Student: How does a binder grip a site where charged lysines lie among exposed hydrophobic side chains and a strand offers its backbone for hydrogen bonding? The target is catechol 2,3-dioxygenase, and the binder is a nanobody.

Target sequence: MKQRRIAHITLLVKNYDDAIDFYTQKLGFSVFKDVKLSETKRWVVIAQKSESGIGLLLAQADGDLQMKMVGHQAGGRVFLFLHTDDFWRDYTEMKEKGVAFKESPRNEAYGTVVVFKDLYGNLWDLIEPK

Starting binder: QVQLQESGGGLVQAGGSLRLSCATSTHSSSIEFLAWFRQAPGKEREFVAVLDFEFGSTDYANSVKNRFTISRDNAKNTVYLQMNSLKPEDTAVYYCAAIVVTDKGTVNVEFDNWGQGTQVTVSS

The two are predicted to dock like this:
């Protein structure tokens, strides 16, 4: 059988280092690849776990269309869903680090959840599934 | 260690096509990234295209997007640069370069294994 997987999701950014700092310092991501291609272009992959799962490939926005999409990759809907094994640990840590939350945490049938914003305004769910 | 040898350069008229080859002489599993760079006379070397050997993902300089394609033939241990719709400003020496897999990872790295280059000249 042929096997396929989604390897990377592109995340449009204004500045590589600002994004790296936010995601590593506030959300616990790690940098897995950071290769200089030119003075203005890098190949940067960040992810939550070691080498498994989906990586976020940071792409510095180029031109008006891409710049307008920074922070709006899902058109104002939740862009990505971050699963956690301990909601209150992660929520408390992220709040102490200054992550902007759009609501108070909710207990839903599918889990404990809260919407937060990344540094550009993309919406994320933090979810501890049941 | 990696040995890289470019070929396929030459003289071509504007609007024409060329395919460059980068032959790699190593265990191919040891290359993590392979890229093409180019340098015109009196200018700094600039990025053209990159291929991630682990995931097969590619990226390009804006000046060559939709005209150039980087690809890999594992059976021949060769990476290609297909160059279409060539312009006089594409005239340069083209280099392939590689980053090999190490136990130190690929964070804060630059390309450090280089071929000798192949000349591409695009006449108007």
């Amino acid at each position: 059988m042929k096997q396929r997987r989604i390897a990377h999701i592109t995340l449009l950014v204004k500045n590589y280092d600002d994004a790296i700092d936010f995601y590593t310092q506030k959300l616990g991501f790690s940098v897995f690849k950071d290769v200089k291609l030119s003075e203005t272009k890098r190949w940067v992959v960040i992810a939550q776990k070691s080498e498994s799962g989906i990586g976020l490939l940071l792409a510095q926005a180029d031109g008006d269309l891409q710049m307008k999409m920074v922070g709006h990759q899902a058109g104002g809907r939740v862009f990505l869903f971050l699963h956690t094994d301990d909601f209150w640990r992660d929520y408390t840590e992220m709040k102490e680090k200054g992550v902007a939350f759009k609501e108070s945490p909710r207990n839903e049938a599918y889990g404990t959840v809260v919407v937060f914003k990344d540094l550009y305004g993309n919406l994320w769910d933090l979810i501890e599934p049941k | 260690q990696v040995q890289l040898q470019e070929s396929g350069g030459g003289l071509v008229q504007a609007g024409g096509s060329l395919r460059l080859s980068c032959a790699t002489s190593t265990h191919s599993s040891s290359i993590e990234f392979l890229a093409w760079f180019r340098q015109a006379p009196g200018k700094e070397r600039e990025f053209v295209a990159v291929l991630d050997f682990e995931f097969g993902s590619t990226d390009y300089a804006n000046s060559v997007k939709n005209r150039f394609t980087i690809s890999r033939d594992n059976a021949k241990n060769t990476v290609y640069l297909q160059m279409n719709s060539l312009k006089p400003e594409d005239t340069a020496v083209y280099y392939c370069a590689a980053i090999v897999v190490t136990d130190k990872g690929t964070v804060n790295v630059e390309f450090d294994n280089w071929g000798q280059g192949t000349q591409v000249t695009v006449s108007s």

Tutor: It has to reconcile charge, shape and backbone geometry. All structures and binding changes here are computed, and none is confirmed by measurement. Numbering runs sequentially along each chain, with no antibody scheme.

At the start, binder E32, D52 and E54 form salt bridges with target K33, and binder D59 forms one with target K41. Binder F33, F47, V50, I99 and F111 cover the target's V35, L37 and W43 between them. The binder's CDR3 loop pairs with the backbone of target D34 and K36.

Student: Does F33Y, in CDR1, weaken or strengthen binding?

Tutor: It is predicted to weaken it greatly. Binder F33 rests against target K33, V35 and W43, while the tyrosine variant has no reliable placement on the target. The added hydroxyl may be hard to accommodate there.

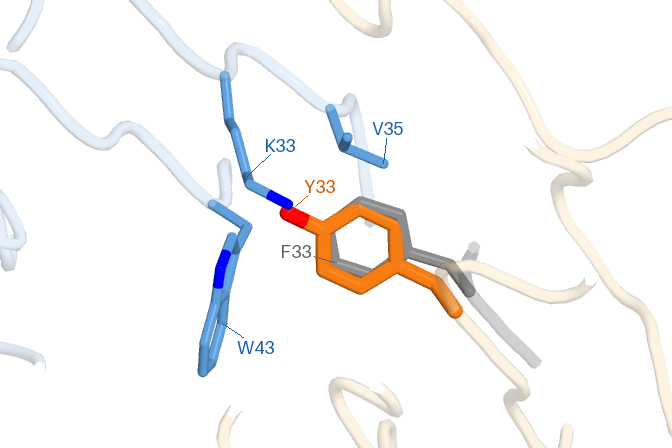
Binder mutation F33Y, with the old side chain gray, the new one orange, and target K33, V35 and W43 blue. These views use one predicted model apiece and draw its polar contacts as dashes; the text counts only contacts that most of the models share.

Student: What would you anticipate from D52M/D59W, in CDR2?

Tutor: A decline in predicted binding. Both new side chains still touch target W43, and binder W59 also reaches target L37, but the salt bridges from these positions to target K33 and K41 disappear. Nearby packing shifts too. Extra hydrophobic surface apparently fails to repay the lost charges, though neither mutation can be blamed alone.

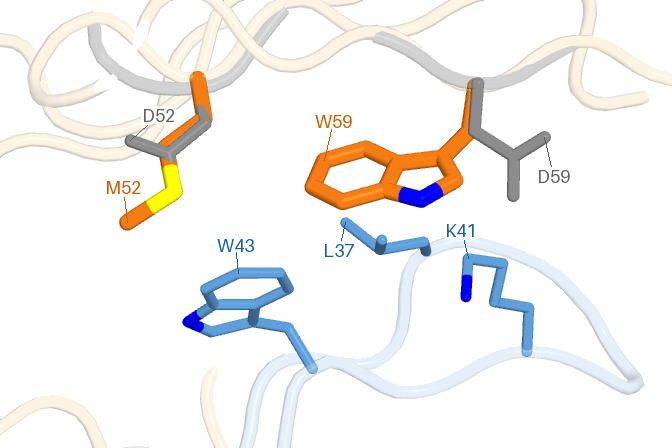
D52M/D59W near target L37, K41 and W43, with the old binder laid onto the new pose.

Student: Is S57G better, worse or the same as the parent sequence, the best design so far?

Tutor: Better, by prediction, so it becomes the parent sequence. Serine at this CDR2 position leans on target W43, whereas glycine only grazes it. The contacts don't explain the gain. Perhaps removing the side chain relieves crowding or lets the loop bend more comfortably.

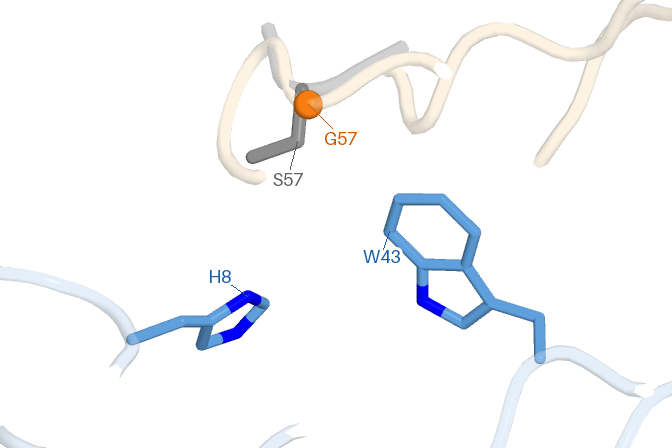
S57G beside target H8 and W43.

Student: Does E54M/E110D give the target a stronger partner?

Tutor: No, a far weaker one is expected. In the parent sequence, CDR2's E54 pairs with target K33, and CDR3's E110 lies against target K36. The mutations remove one charge and shorten the reach of the other. No dependable bound structure emerges, and their effects cannot be separated.

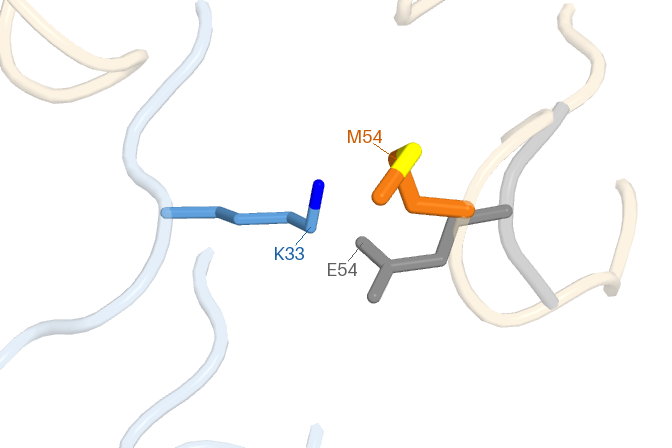
E54M beside target K33.

Student: Is E54Y alone tolerated without loss of affinity?

Tutor: No, predicted affinity falls steeply, and the binder's placement is again uncertain. Tyrosine can form hydrogen bonds, but it cannot replace glutamate's negative charge opposite target K33. This round isolates binder position 54 and suggests that its salt bridge matters.

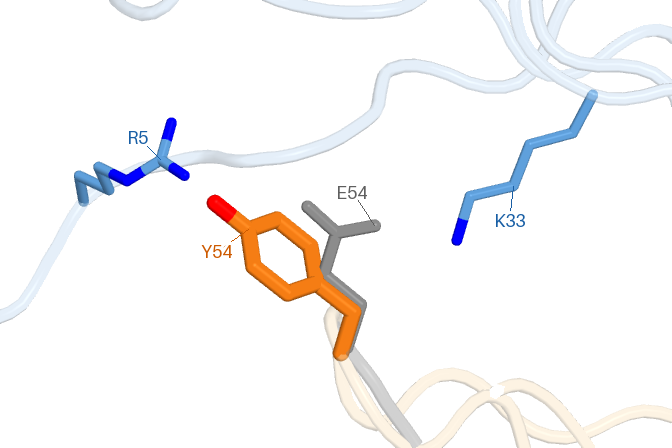
E54Y near target R5 and K33.

Student: Does V50L, in CDR2, impair binding?

Tutor: Yes, modelled binding is impaired. Valine and leucine both contact target L37 and W43, so no missing partner accounts for it. The space may simply suit the shorter valine, even though both side chains are hydrophobic.

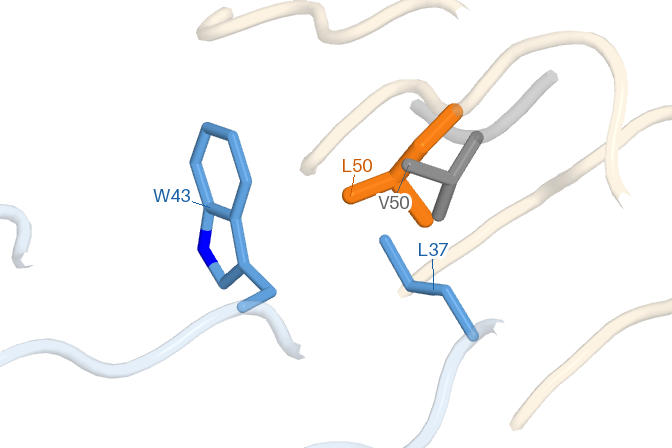
V50L against target L37 and W43.

Student: Does G57R strengthen binding or weaken it?

Tutor: It weakens predicted binding sharply. Arginine restores the contact with target W43 that glycine nearly gives up. Since glycine also beats serine, this position probably needs room or backbone freedom, and a positive charge may be unwelcome at a lysine-rich site.

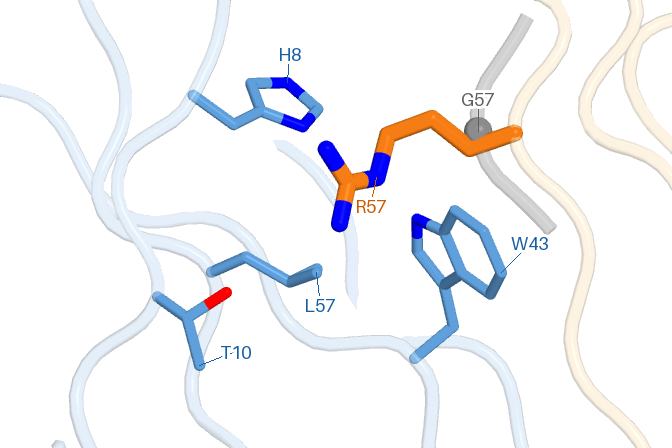
G57R among target H8, T10, W43 and L57.

Student: What outcome would you expect from D52E/T106N?

Tutor: An improvement in computed binding, and both mutations are carried forward. Binder E52 keeps the salt bridge to target K33 and the packing against target W43, though it lacks a hydrogen bond that aspartate makes to that tryptophan. In CDR3, N106 retains threonine's backbone bond to target D34. Glutamate's longer reach might place the charge better, but the contacts reveal no clear cause.

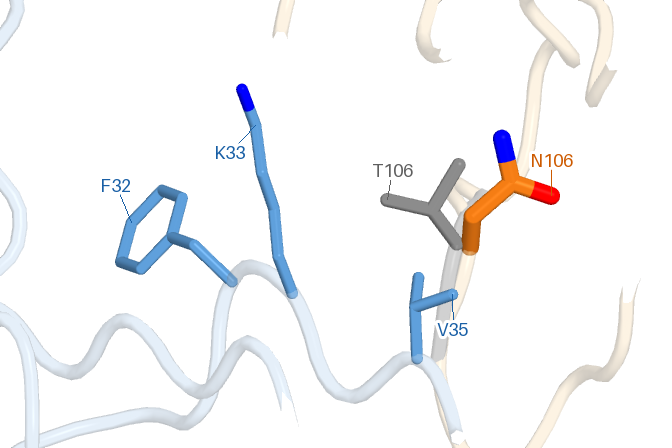
T106N near target F32, K33 and V35.

Student: Is F33M/F55W better, worse or the same as the parent sequence?

Tutor: Far worse, by prediction. Binder M33 still meets target V35 and W43 but gives up phenylalanine's contact with target K33, and binder E54 loses its salt bridge to that lysine. In CDR2, W55 lies against target A7 and H8 just as F55 does. The ring of binder F33 may help hold the lysine near its acidic partners, though the bulkier tryptophan could share the blame.

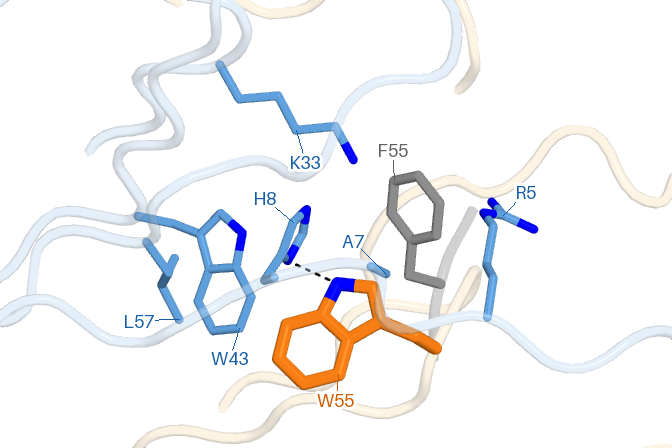
F55W near target R5, A7, H8, K33 and W43.

Student: Does V100E/G105L/N108L, all in CDR3, give the target a stronger partner?

Tutor: Yes, it is predicted to bind more strongly and becomes the parent sequence. Binder L105 settles against target F32, where glycine has no lasting contact. Binder L108 trades a backbone bond with target D34 for packing against D34 and K36. Binder position 100 has no persistent partner before or after.

The loop also rearranges: binder N106 moves its backbone pairing from target D34 to V31, while binder V107 and V109 lose some packing. The leucines plausibly help by burying nonpolar surface, but the gain belongs to the three mutations together.

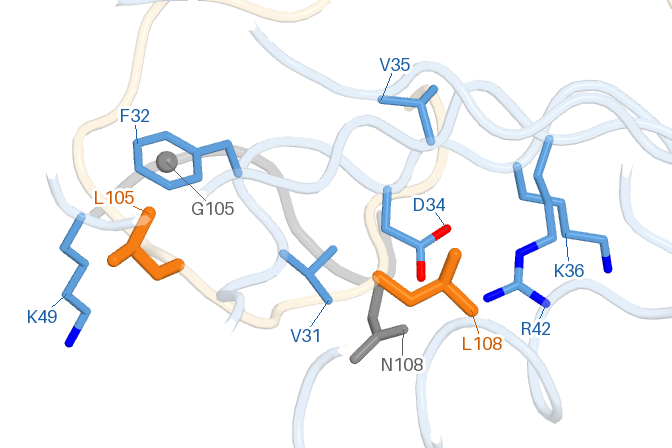
G105L and N108L near target V31, F32, D34 and K36.

Student: Is F53L, in CDR2, tolerated without loss of affinity?

Tutor: Yes, expected affinity is about unchanged, and the parent sequence stays as it is. Neither side chain keeps in touch with the target, which probably explains the indifference. A position can sit between two salt-bridging residues and still take little part in the interface.

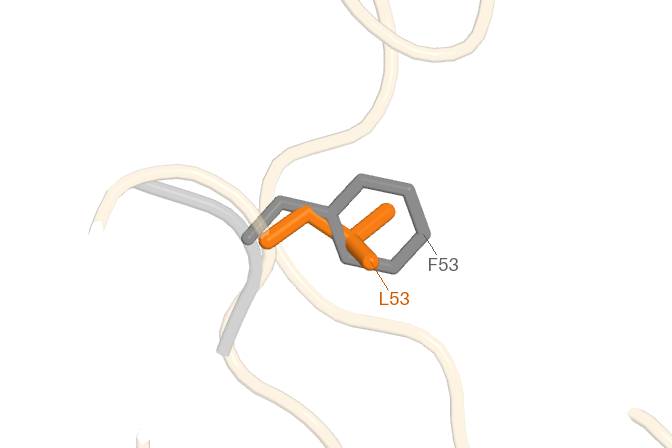
F53L, with no target residue close enough to be drawn.

Student: Does F33Y/E52S/E54M impair binding?

Tutor: Yes, modelled binding suffers badly. Binder Y33 contacts target K33, V35 and W43, as phenylalanine does. However, binder S52 only brushes W43, M54 finds no lasting partner, and both positions lose their salt bridges to target K33. The missing charges are a likely cause, but F33Y also fares poorly alone, so it may contribute.

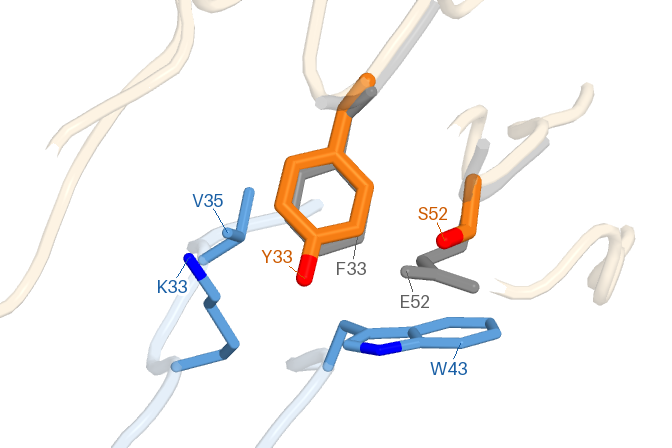
F33Y and E52S beside target K33, V35 and W43.

Student: Does D59Q/F111I weaken or strengthen binding?

Tutor: It weakens computed binding greatly. Neutral binder Q59 stays against target W43 but cannot form the salt bridge to target K41. In CDR3, I111 gives up phenylalanine's hold on target V35 and L37 and merely skims K36. A charge pair and a hydrophobic contact vanish together, and either loss could matter.

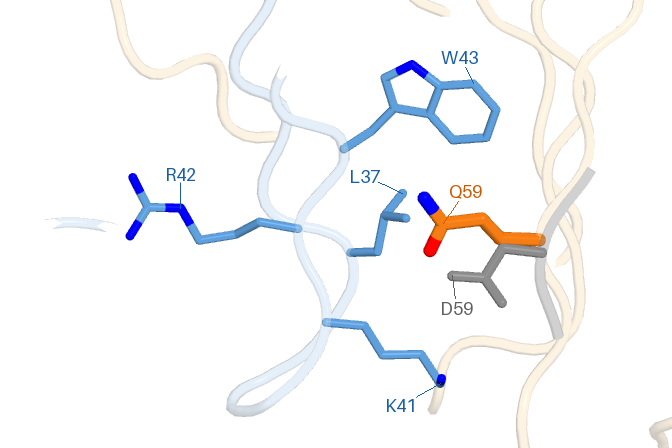
D59Q near target L37, K41, R42 and W43.

Student: What would you anticipate from V50F/D59Y/N106M?

Tutor: A large decline in predicted binding. Binder F50 and Y59 both touch target L37 and W43, but the salt bridge to target K41 is gone. Binder F47 also loses contact with K41, and binder F111 with L37. Binder M106 rests on target K33 and shifts its backbone pairing from V31 to D34.

New contacts elsewhere, including binder E52 with target H8, don't rescue it. The two rings may crowd their neighbours, and every round that removes the charge of binder D59 goes badly, although none tests that alone.

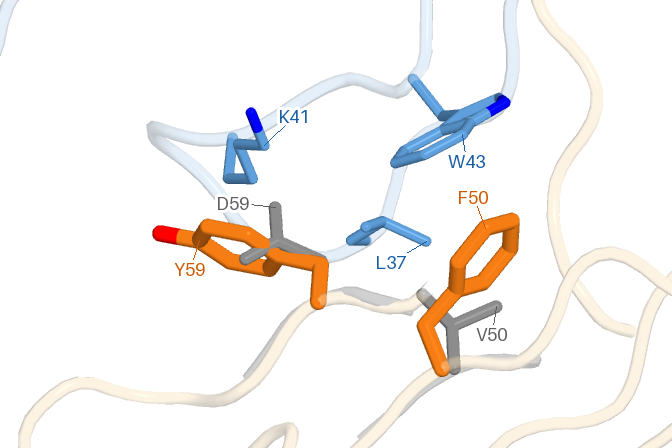
V50F and D59Y beside target L37, K41 and W43.

Student: Is L105P/L108N/V109I better, worse or the same?

Tutor: Worse, by prediction. Binder P105 hardly reaches target F32, and binder N108 exchanges packing against target D34 and K36 for a backbone bond to D34. Binder I109 keeps valine's backbone bonds, while binder N106 switches from target V31 back to D34. Backbone pairing survives, so the lost leucine contacts are a plausible cause, though proline may also constrain the loop.

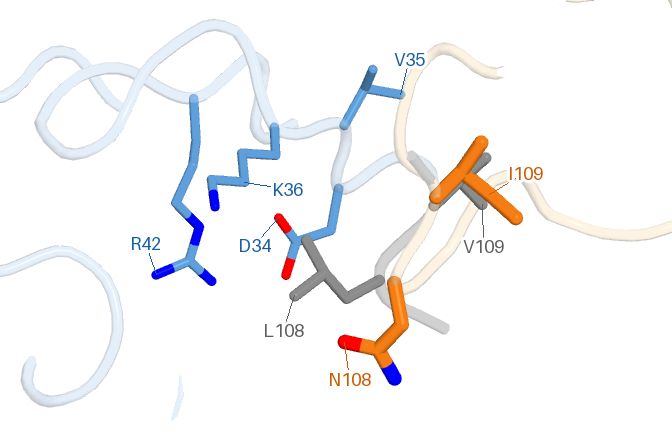
L108N and V109I near target D34, V35, K36 and R42.

Student: Does E32A/V101S/N106T give the target a stronger partner?

Tutor: No, a roughly equivalent one is expected, and the parent sequence is kept. In CDR1, A32 loses the salt bridge and packing with target K33. Binder position 101 has no regular contact either way, and binder T106 replaces hydrogen bonds to target V31 with packing against V31 and F32. Binder L105 moves from target F32 to K33 and D34, and binder L108 gains target R42. Either the E32 salt bridge is dispensable or the new contacts offset its loss.

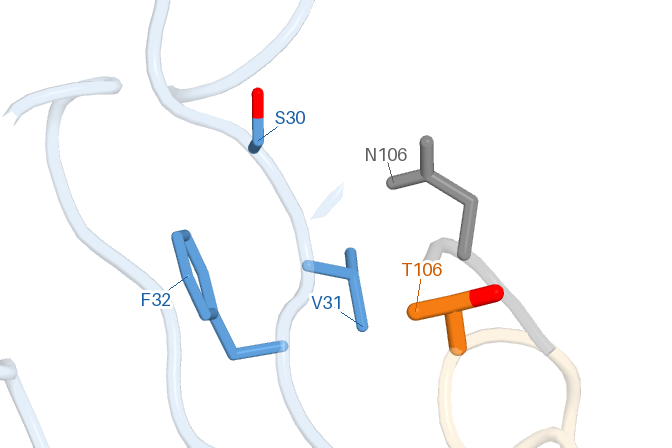
N106T beside target S30, V31 and F32.

Student: Is E32V/L105G tolerated without loss of affinity?

Tutor: No, predicted affinity drops. Binder V32 has no charge to offer target K33 and scarcely touches it, while G105 leaves target F32. Binder N106 and L108 return to backbone pairing with target D34. Since the previous round absorbs the loss of binder E32, removing L105 is the likelier cause, but valine is not alanine, so this remains an inference.

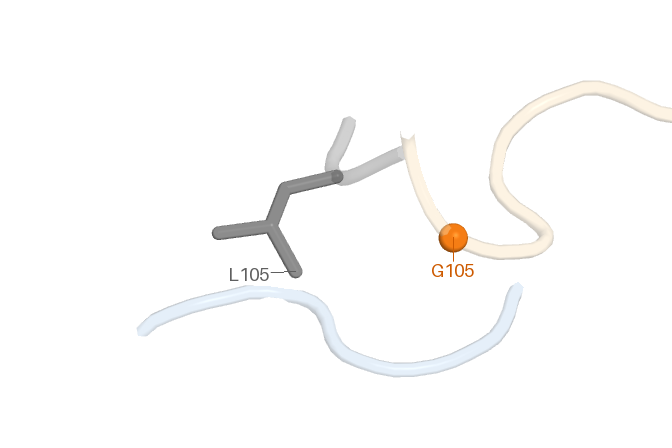
L105G, with the old binder laid onto the new pose and no target residue close enough to be drawn.

Student: Which design comes out best overall?

Tutor: The one carrying D52E/S57G/V100E/G105L/T106N/N108L. It is predicted to bind far better than the starting binder, and its interface is modelled with confidence.

Final binder: QVQLQESGGGLVQAGGSLRLSCATSTHSSSIEFLAWFRQAPGKEREFVAVLEFEFGGTDYANSVKNRFTISRDNAKNTVYLQMNSLKPEDTAVYYCAAIEVTDKLNVLVEFDNWGQGTQVTVSS

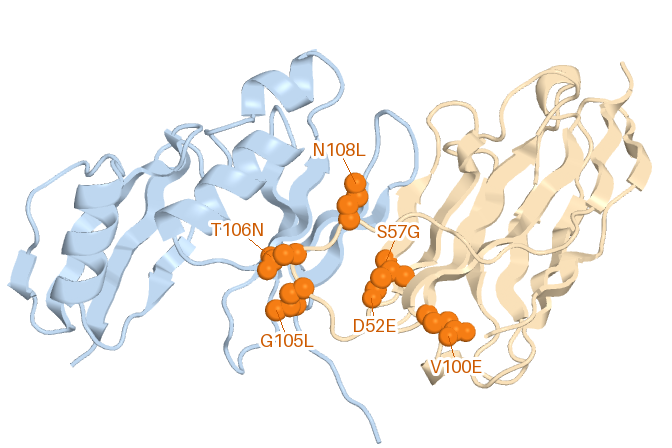
The final complex, with the target pale blue, the binder pale orange, and side chains that differ from the start as orange spheres.

Student: So what does this target want from a binder?

Tutor: The predictions favor acidic side chains facing its lysines: binder E52 and E54 at target K33, and binder D59 at target K41. The evidence is most direct for E54, while binder E32 looks more negotiable.

Over target V35, L37 and W43, they favor closely fitted hydrophobic residues, with phenylalanine at binder positions 33 and 111 and a small valine at 50. Glycine does best of the residues tried at binder position 57. In CDR3, they favor backbone pairing with target V31, D34 and K36, together with leucines at binder positions 105 and 108, though those leucines are only ever changed alongside other residues.

They disfavor trading the CDR2 acids for neutral side chains, adding a hydroxyl to binder F33, and enlarging binder positions 50 or 57. At this site, touching more of the target does not by itself improve predicted binding.